User: The target is the ATP-cone domain of the transcriptional repressor NrdR from Xylella fastidiosa.

Target sequence: PVIIKKDGGREAFDGRKLRTSFDRALQKRPVAEERIEMAMRAVIHRLRMAGEREVPSIVVGECVMAELRKLDHVGYVRFASVYRSFQDVAD

Starting nanobody, numbered sequentially along the chain: QWQLVESGGGLVQAGGSLRLSCTASGFTVSNYWMGWYRQTAGNEREWVAWINPAGTLTYADSVKGRFTISRDNAKNTVYLQMNSLKPEDTAVYYCAASDVDDDFYLPTFYWGQGTPVTVSS

Computed backbone of the complex, before any changes:
């Protein structure tokens, strides 16, 4: 698919960027190479099954985060800014 | 201090309309992917609509033609206009801000608290 970037630019889906995403998130984590490859294939499969010709880069990012949760919780937390609204926090 | 404050949720009859608002403080909405997600009990959070800094609008297929995302930079606010609402649109709706690096596909997400929407039949 074609990826829509935040500046409005479009580029083809890049498997090297996908691999880099997992490598950065799992740096120094004990995750087997075959599991990373399965996760990458799962991301690609999910994007293909959605059938969209153009996909926002943030949607690809969500797919990566979902797979990271399955692989390694620490890697997931490192790069997730899953962040509740702070309207209910005084400080 | 960073905040995303949603408003506009509530109970509405099927076929009706609601407009959700999300006002940001501590950062500028035009610099980020801004969007809306929704979540029903027992399911993963589902993206609904996104707008990027360039103004490109993207919608999930389930809401195309019924929902419209927009941005008011002067008020630092993002809106979701929801028309022709169906019971299956019932969910907690979350405002989201995100940045994703051009070098790889790892996002950073900032979330609002969520505003519940109930569509009765």
């Amino acid at each position: 698919p074609v990826i829509i970037k935040k500046d409005g630019g479009r580029e083809a889906f890049d498997g090297r960027k996908l691999r880099t995403s997992f490598d950065r998130a799992l740096q120094k984590r004990p995750v087997a190479e075959e599991r990373i490859e399965m996760a990458m294939r799962a991301v690609i499969h999910r994007l293909r099954m959605a059938g969209e010709r153009e996909v926002p880069s943030i949607v690809v990012g969500e797919c990566v985060m979902a797979e990271l949760r399955k692989l390694d919780h620490v890697g997931y937390v490192r790069f997730a800014s899953v962040y509740r609204s702070f309207q209910d926090v005084a400080d | 201090q960073w905040q995303l404050v949603e408003s506009g949720g509530g109970l509405v009859q099927a076929g009706g309309s609601l407009r959700l608002s999300c006002t940001a403080s501590g950062f500028t909405v035009s610099n980020y992917w801004m969007g809306w997600y929704r979540q029903t009990a027992g399911n993963e959070r589902e993206w609904v609509a996104w707008i990027n800094p360039a103004g490109t609008l993207t919608y999930a297929d389930s809401v195309k033609g019924r929902f419209t995302i927009s941005r008011d930079n002067a008020k630092n606010t993002v809106y979701l206009q929801m028309n022709s609402l169906k019971p299956e649109d019932t969910a907690v709706y979350y405002c989201a801000a995100s940045d994703v690096d051009d070098d790889f596909y790892l996002p950073t997400f900032y979330w609002g608290q969520g505003t519940p929407v109930t569509v009765s039949s």

Expert: Every structure and binding outcome here comes from computation, not from experiment.

User: The first round is N31H in the binder's CDR1, where N31 only grazes target K6. What happens?

Expert: Predicted binding is about the same, so the starting design remains the incumbent. H31 also just brushes K6, which suggests that neither side chain contributes much.

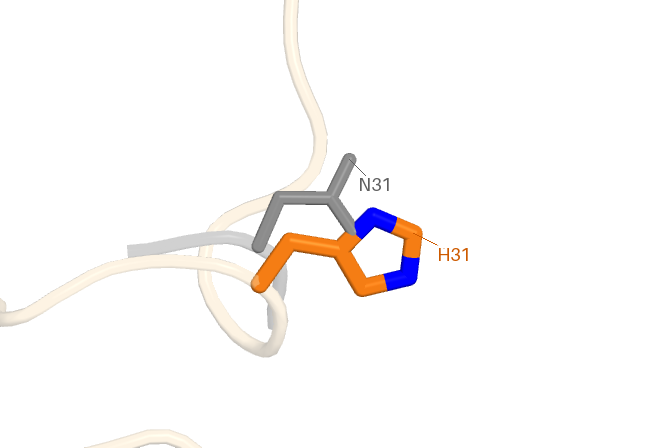
N31H, with no target residue near enough to draw; close-ups show the old side chain in gray, the new in orange and target residues in blue. Each close-up shows one of several predicted models, with close polar atoms joined by dashes; the description keeps to bonds found in a majority of the models.

User: What about Y32F? Binder Y32 has no consistent contact with the target.

Expert: The change is predicted to be neutral and is not kept. F32 finds no steady partner either, so the lost hydroxyl probably does little at the interface.

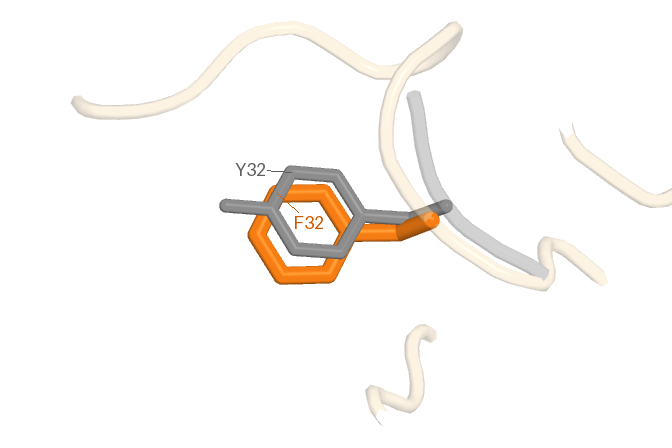
Y32F, with no target residue close enough to show.

User: In CDR3, P107 rests against target I58, G61 and M65. How does P107A fare?

Expert: It is predicted to boost binding and becomes the incumbent. A107 keeps only the G61 contact, while binder W33 loses its hydrogen bond to target S57 and binder L106 leaves target A25. These losses do not explain the gain. Possibly a smaller, less constrained residue sits more easily against the helix at G61.

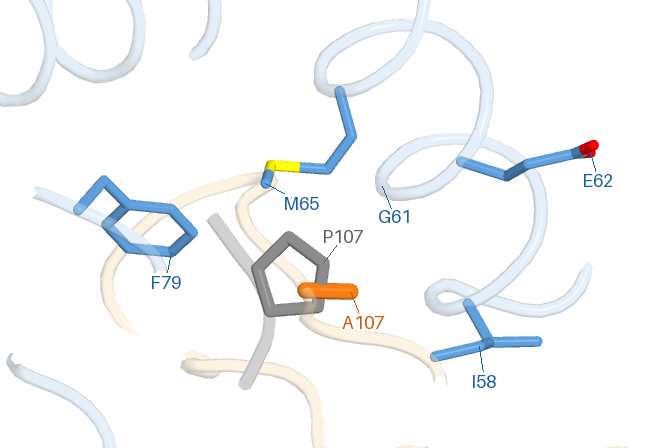
P107A beside target I58, G61, E62, M65 and F79.

User: With A107 in place, what does T108A do? T108 lightly touches target F79.

Expert: It makes little predicted difference, and the incumbent stays. A108 lies against target Y83, and binder Y32 and A107 reach target F86 and I58 respectively. Added contacts need not mean a better design.

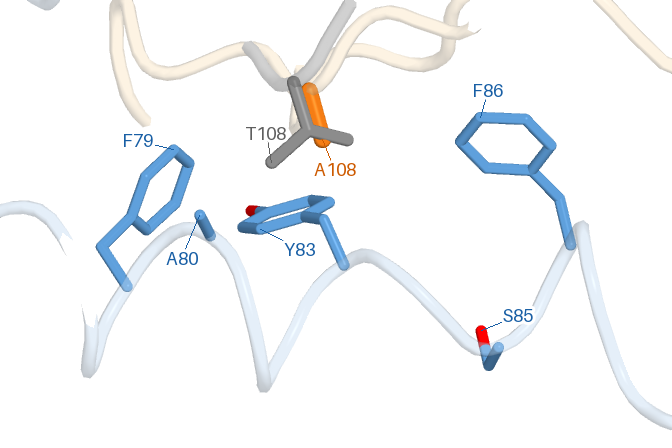
T108A among target F79, A80, Y83, S85 and F86.

User: D103, also in CDR3, barely reaches target K17. And D103Y?

Expert: That variant is a poorer predicted binder and is dropped. Y103 still only skims K17, although binder K64 gains a salt bridge with target E52. The contacts give no clear cause, but a negative charge near K17 may help even at a distance.

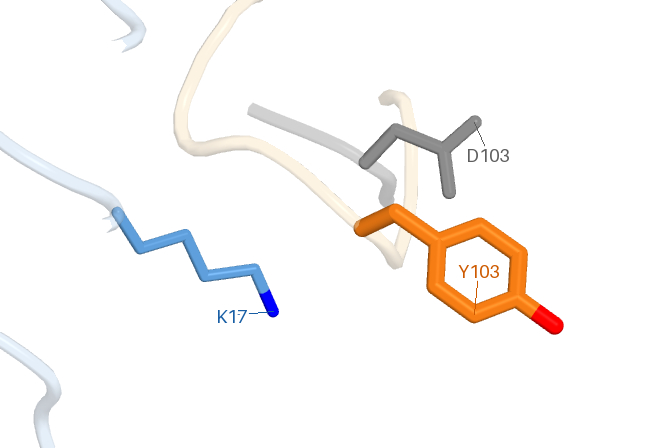
D103Y near target K17.

User: In CDR2, T58 leans on target P56. What comes of T58S?

Expert: Predicted binding holds level, so T58 stays. Serine keeps the P56 contact, and binder D61 adds a backbone hydrogen bond to target E52. The threonine methyl appears dispensable.

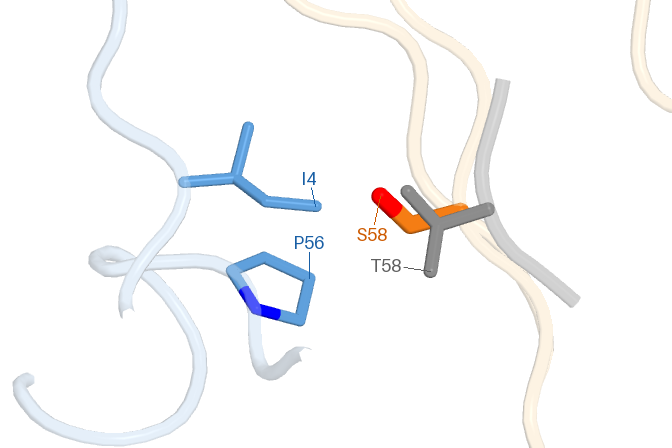
T58S with target I4 and P56.

User: D102 in CDR3 touches target K5, makes a backbone hydrogen bond to target K17 and lies near the like charge of target D7. How about D102L?

Expert: The change is predicted to impair binding and is set aside. L102 only grazes K5 and K17, and binder F104 loses contact with target S21. Aspartate probably helps seat the loop beside these lysines, outweighing any repulsion from D7.

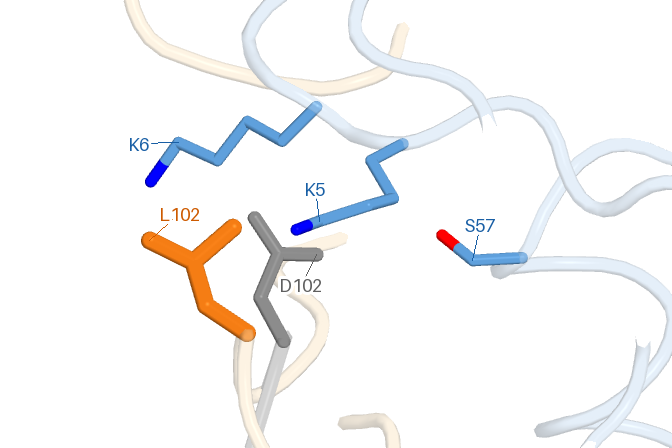
D102L with target K5, K6 and S57.

User: Binder A107 sits on target G61. What does A107L give?

Expert: It gives a poorer predicted binder, so alanine stays. No reliable pose emerges, leaving the new contacts unknown. Since alanine outperforms both proline and leucine, room against this helix is probably limited.

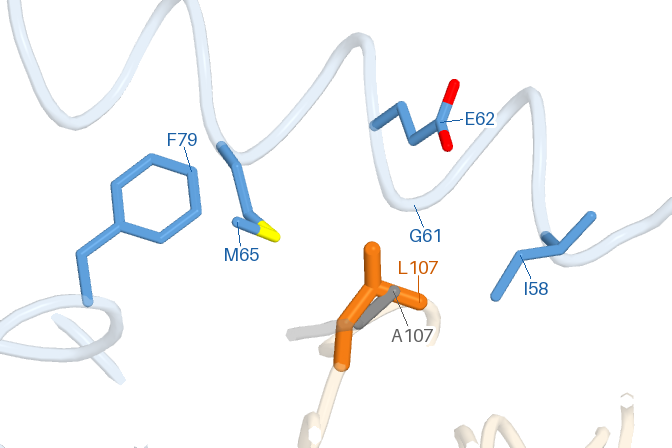
A107L with target I58, G61, E62, M65 and F79.

User: P53 in CDR2 contacts target K6. Does P53I matter?

Expert: Predicted binding hardly moves, and the incumbent stands. I53 also lies against K6, so either nonpolar side chain seems to serve. Binder W47 and D61 pick up target E52, and binder W50 picks up target P56, without evident benefit.

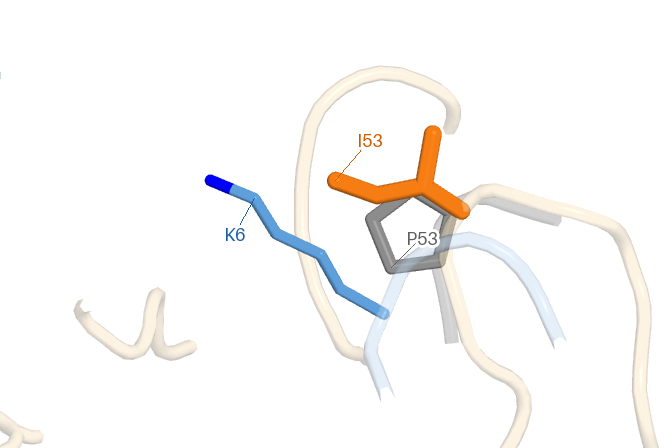
P53I beside target K6.

User: W33 in CDR1 touches target I4, K5, K6, P56 and I58. What about W33L?

Expert: It is predicted to diminish binding sharply and is rejected. The variant cannot be placed on the target with confidence. The broad indole ring likely bridges the target's strands and the start of the neighbouring helix, a span leucine cannot cover.

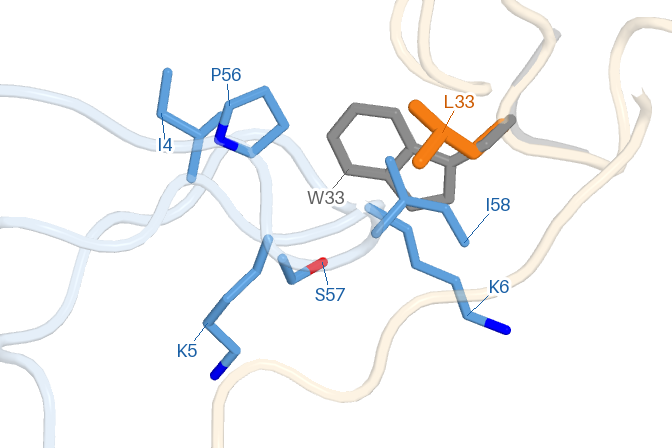
W33L laid onto the earlier design's pose, with target I4, K5, K6, P56, S57 and I58.

User: L106 in CDR3 nestles against target S21 and F79. How does L106M compare?

Expert: Methionine is predicted to impair binding, so leucine is retained. M106 has the same partners, and binder A107 gains target I58, so the contacts do not account for the result. A more flexible side chain may cost more to hold in place.

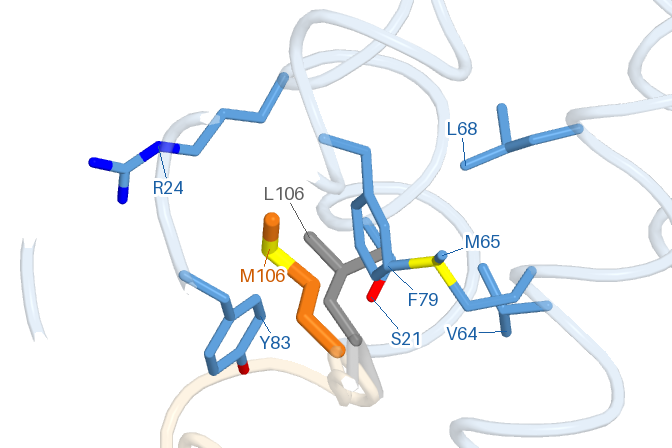
L106M amid target residues including S21, R24, M65 and F79.

User: N52 in CDR2 hydrogen-bonds to the backbone of target K5. What follows from N52D?

Expert: The result is a poorer predicted binder, which is not carried forward. D52 loses that bond and merely brushes target K6. Binder W33 slips off target I4 and K5, and binder Y37 loses its hydrogen bond to target E62. New contacts from binder E44 to target K70 and binder D61 to target E52 do not compensate. The backbone probably needs a hydrogen-bond donor, which an amide supplies and a carboxylate cannot.

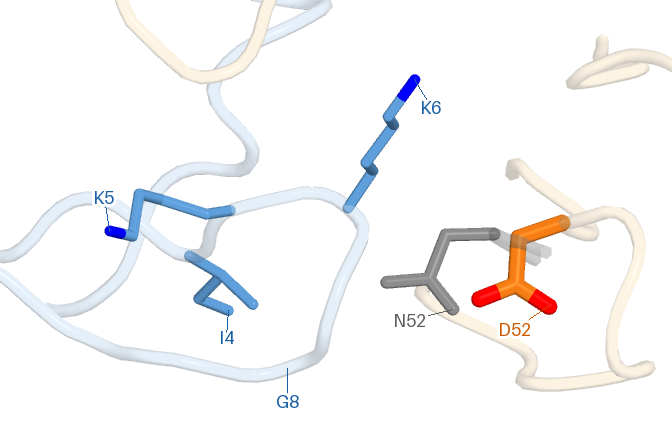
N52D with target I4, K5, K6 and G8.

User: Y110 in CDR3 lies against target F86. What is the effect of Y110W?

Expert: Predicted binding is essentially unchanged, and so is the incumbent. W110 has no steady target partner, which suggests that the tyrosine's contact with F86 is not essential.

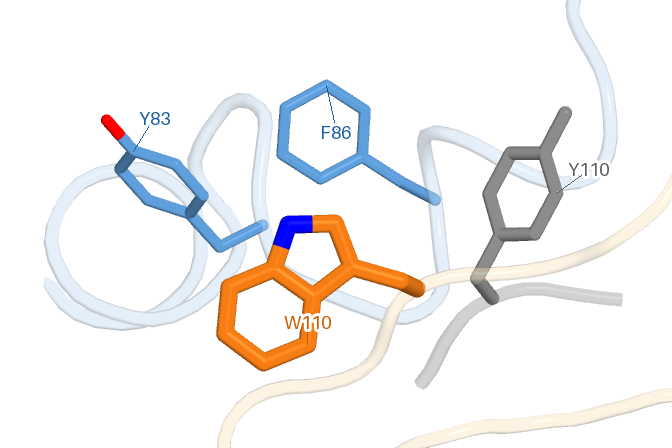
Y110W near target Y83 and F86.

User: Its neighbour F109 contacts target I58 and E62. And F109I?

Expert: The two come out about even in the predictions, so F109 stays. Isoleucine keeps both partners, while binder W47 and D61 gain contact with target E52. Nonpolar bulk seems sufficient here, with or without a ring.

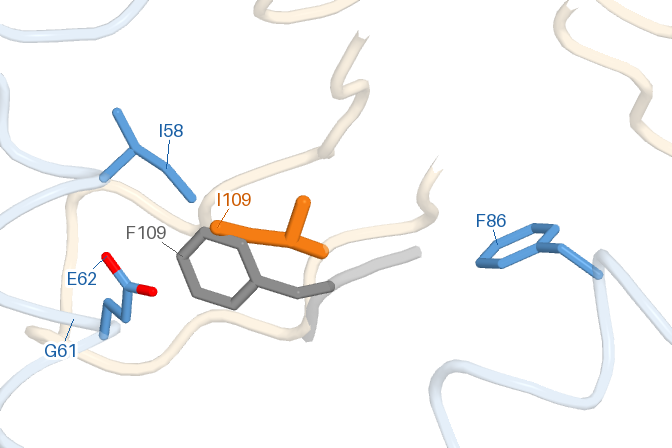
F109I with target I58, G61, E62 and F86.

User: Back at binder Y110, which touches target F86, what does Y110P do?

Expert: It makes a far poorer predicted binder and is discarded. There is no trustworthy pose to inspect. Since tryptophan is tolerated without the F86 contact, the likely trouble is the backbone: proline restricts it and removes an amide hydrogen at the base of CDR3.

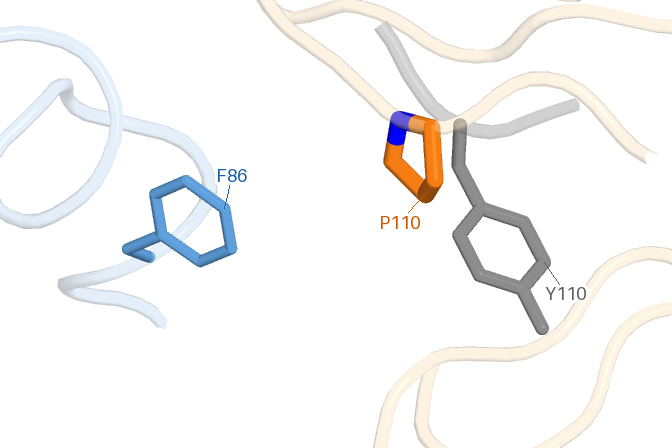
Y110P beside target F86.

User: And Y110L, replacing that same tyrosine against target F86?

Expert: This change is predicted to improve binding, and it joins P107A in the incumbent. L110 has no consistent target contact in this model. Binder W47 gains target E52 and binder A107 gains target I58, while binder V100 loses target S57. The contacts offer no clear explanation. Leucine may let the loop settle better than a large aromatic does, without proline's constraint.

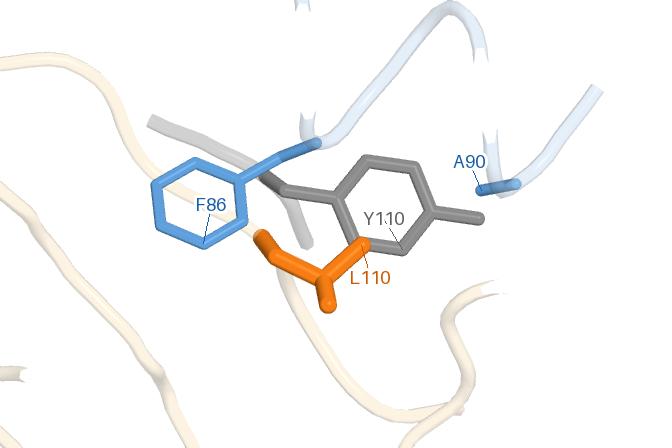
Y110L with target F86 and A90.

User: D99 in CDR3 forms a salt bridge with target K6. How does D99T turn out?

Expert: It is predicted to diminish binding, so D99 remains. T99 only skims target I58, although binder V100 regains target S57. The likely cost is the salt bridge, which neutral threonine cannot form.

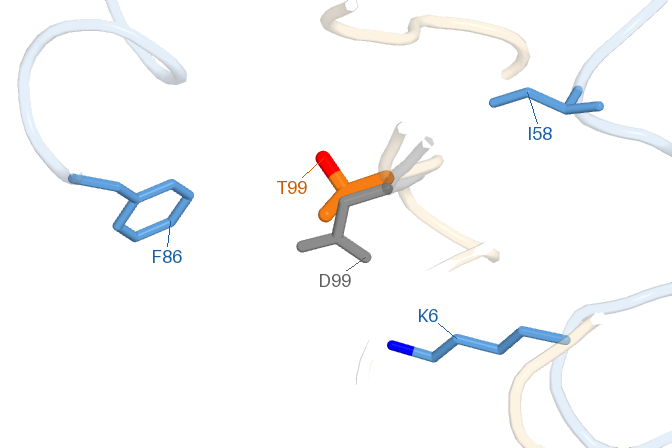
D99T with target K6, I58 and F86.

User: Binder V100 rests on target I58. What happens with V100I?

Expert: The variant is a better predicted binder and takes over as the incumbent. I100 touches both target S57 and I58, and binder D102 gains a hydrogen bond to S57. Binder Y37 lets go of target E62, and D102 no longer packs against target K6. The extra carbon plausibly fills space at the start of the target helix.

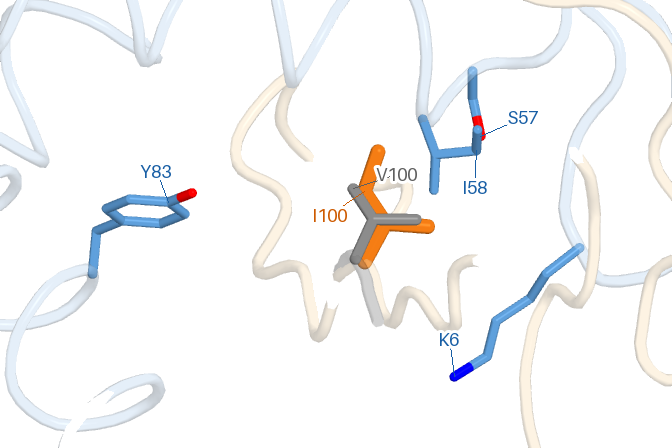
V100I with target K6, S57, I58 and Y83.

User: Y105 in CDR3 sits among target F13, K17, L18 and V60. It hydrogen-bonds to the backbone of target D14, and its own backbone bonds to target S21. What about Y105E?

Expert: Glutamate is predicted to impair binding severely, and the incumbent holds. The pose shifts, with E105 forming a salt bridge to target R24 in place of the tyrosine's contacts. Binder W33 loses target I4 and K5, and binder W2 loses target F86, despite new hydrogen bonds elsewhere. A charged side chain is probably ill suited to this largely nonpolar pocket, so the loop loses an anchor.

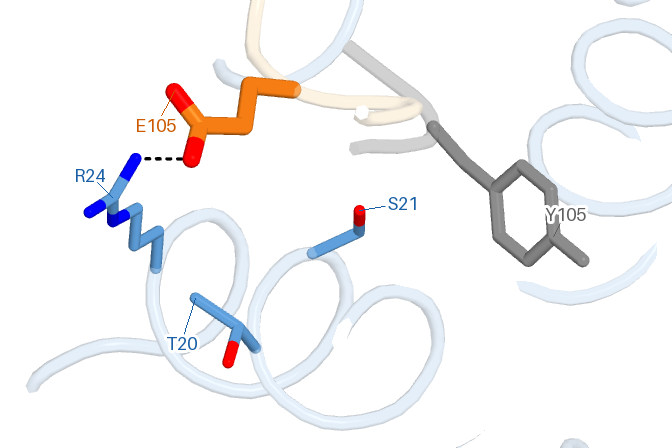
Y105E with the old binder laid onto the new pose, beside target T20, S21 and R24.

User: Which design is best overall?

Expert: The one carrying P107A, Y110L and V100I. It is a far better predicted binder than the starting nanobody, though its modelled interface is only moderately confident.

Its sequence is: QWQLVESGGGLVQAGGSLRLSCTASGFTVSNYWMGWYRQTAGNEREWVAWINPAGTLTYADSVKGRFTISRDNAKNTVYLQMNSLKPEDTAVYYCAASDIDDDFYLATFLWGQGTPVTVSS

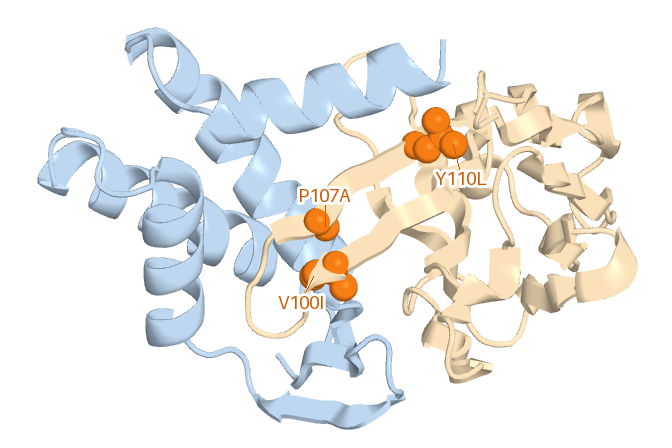
The whole final complex, with the target in pale blue, the binder in pale orange and side chains that differ from the start as orange spheres.

User: What does this target want from a binder?

Expert: The predictions favor two aromatic anchors: binder W33 across target I4, K5, K6, P56 and I58, and binder Y105 among target F13, K17, L18 and V60. Around the target's lysines they favor specific polar partners on the binder: N52 for the backbone of target K5, D99 for the charge of target K6, and D102 and D103 near target K17.

Along the target's helices, the preference in CDR3 is for closely fitted nonpolar side chains: isoleucine at 100 against target S57 and I58, leucine at 106 against target S21 and F79, and a small alanine at 107 over target G61. Leucine is also favored at binder position 110, where it reaches target F86 and A90 in the final model. Binder positions 31, 32, 53, 58, 108 and 109 tolerate the changes tried, without gain.

The predictions argue against shrinking the anchor at binder 33, charging the one at 105, removing the aspartates near the lysines or replacing the amide at 52 with an acid. They also disfavor methionine at 106, bulk at 107 and proline at 110.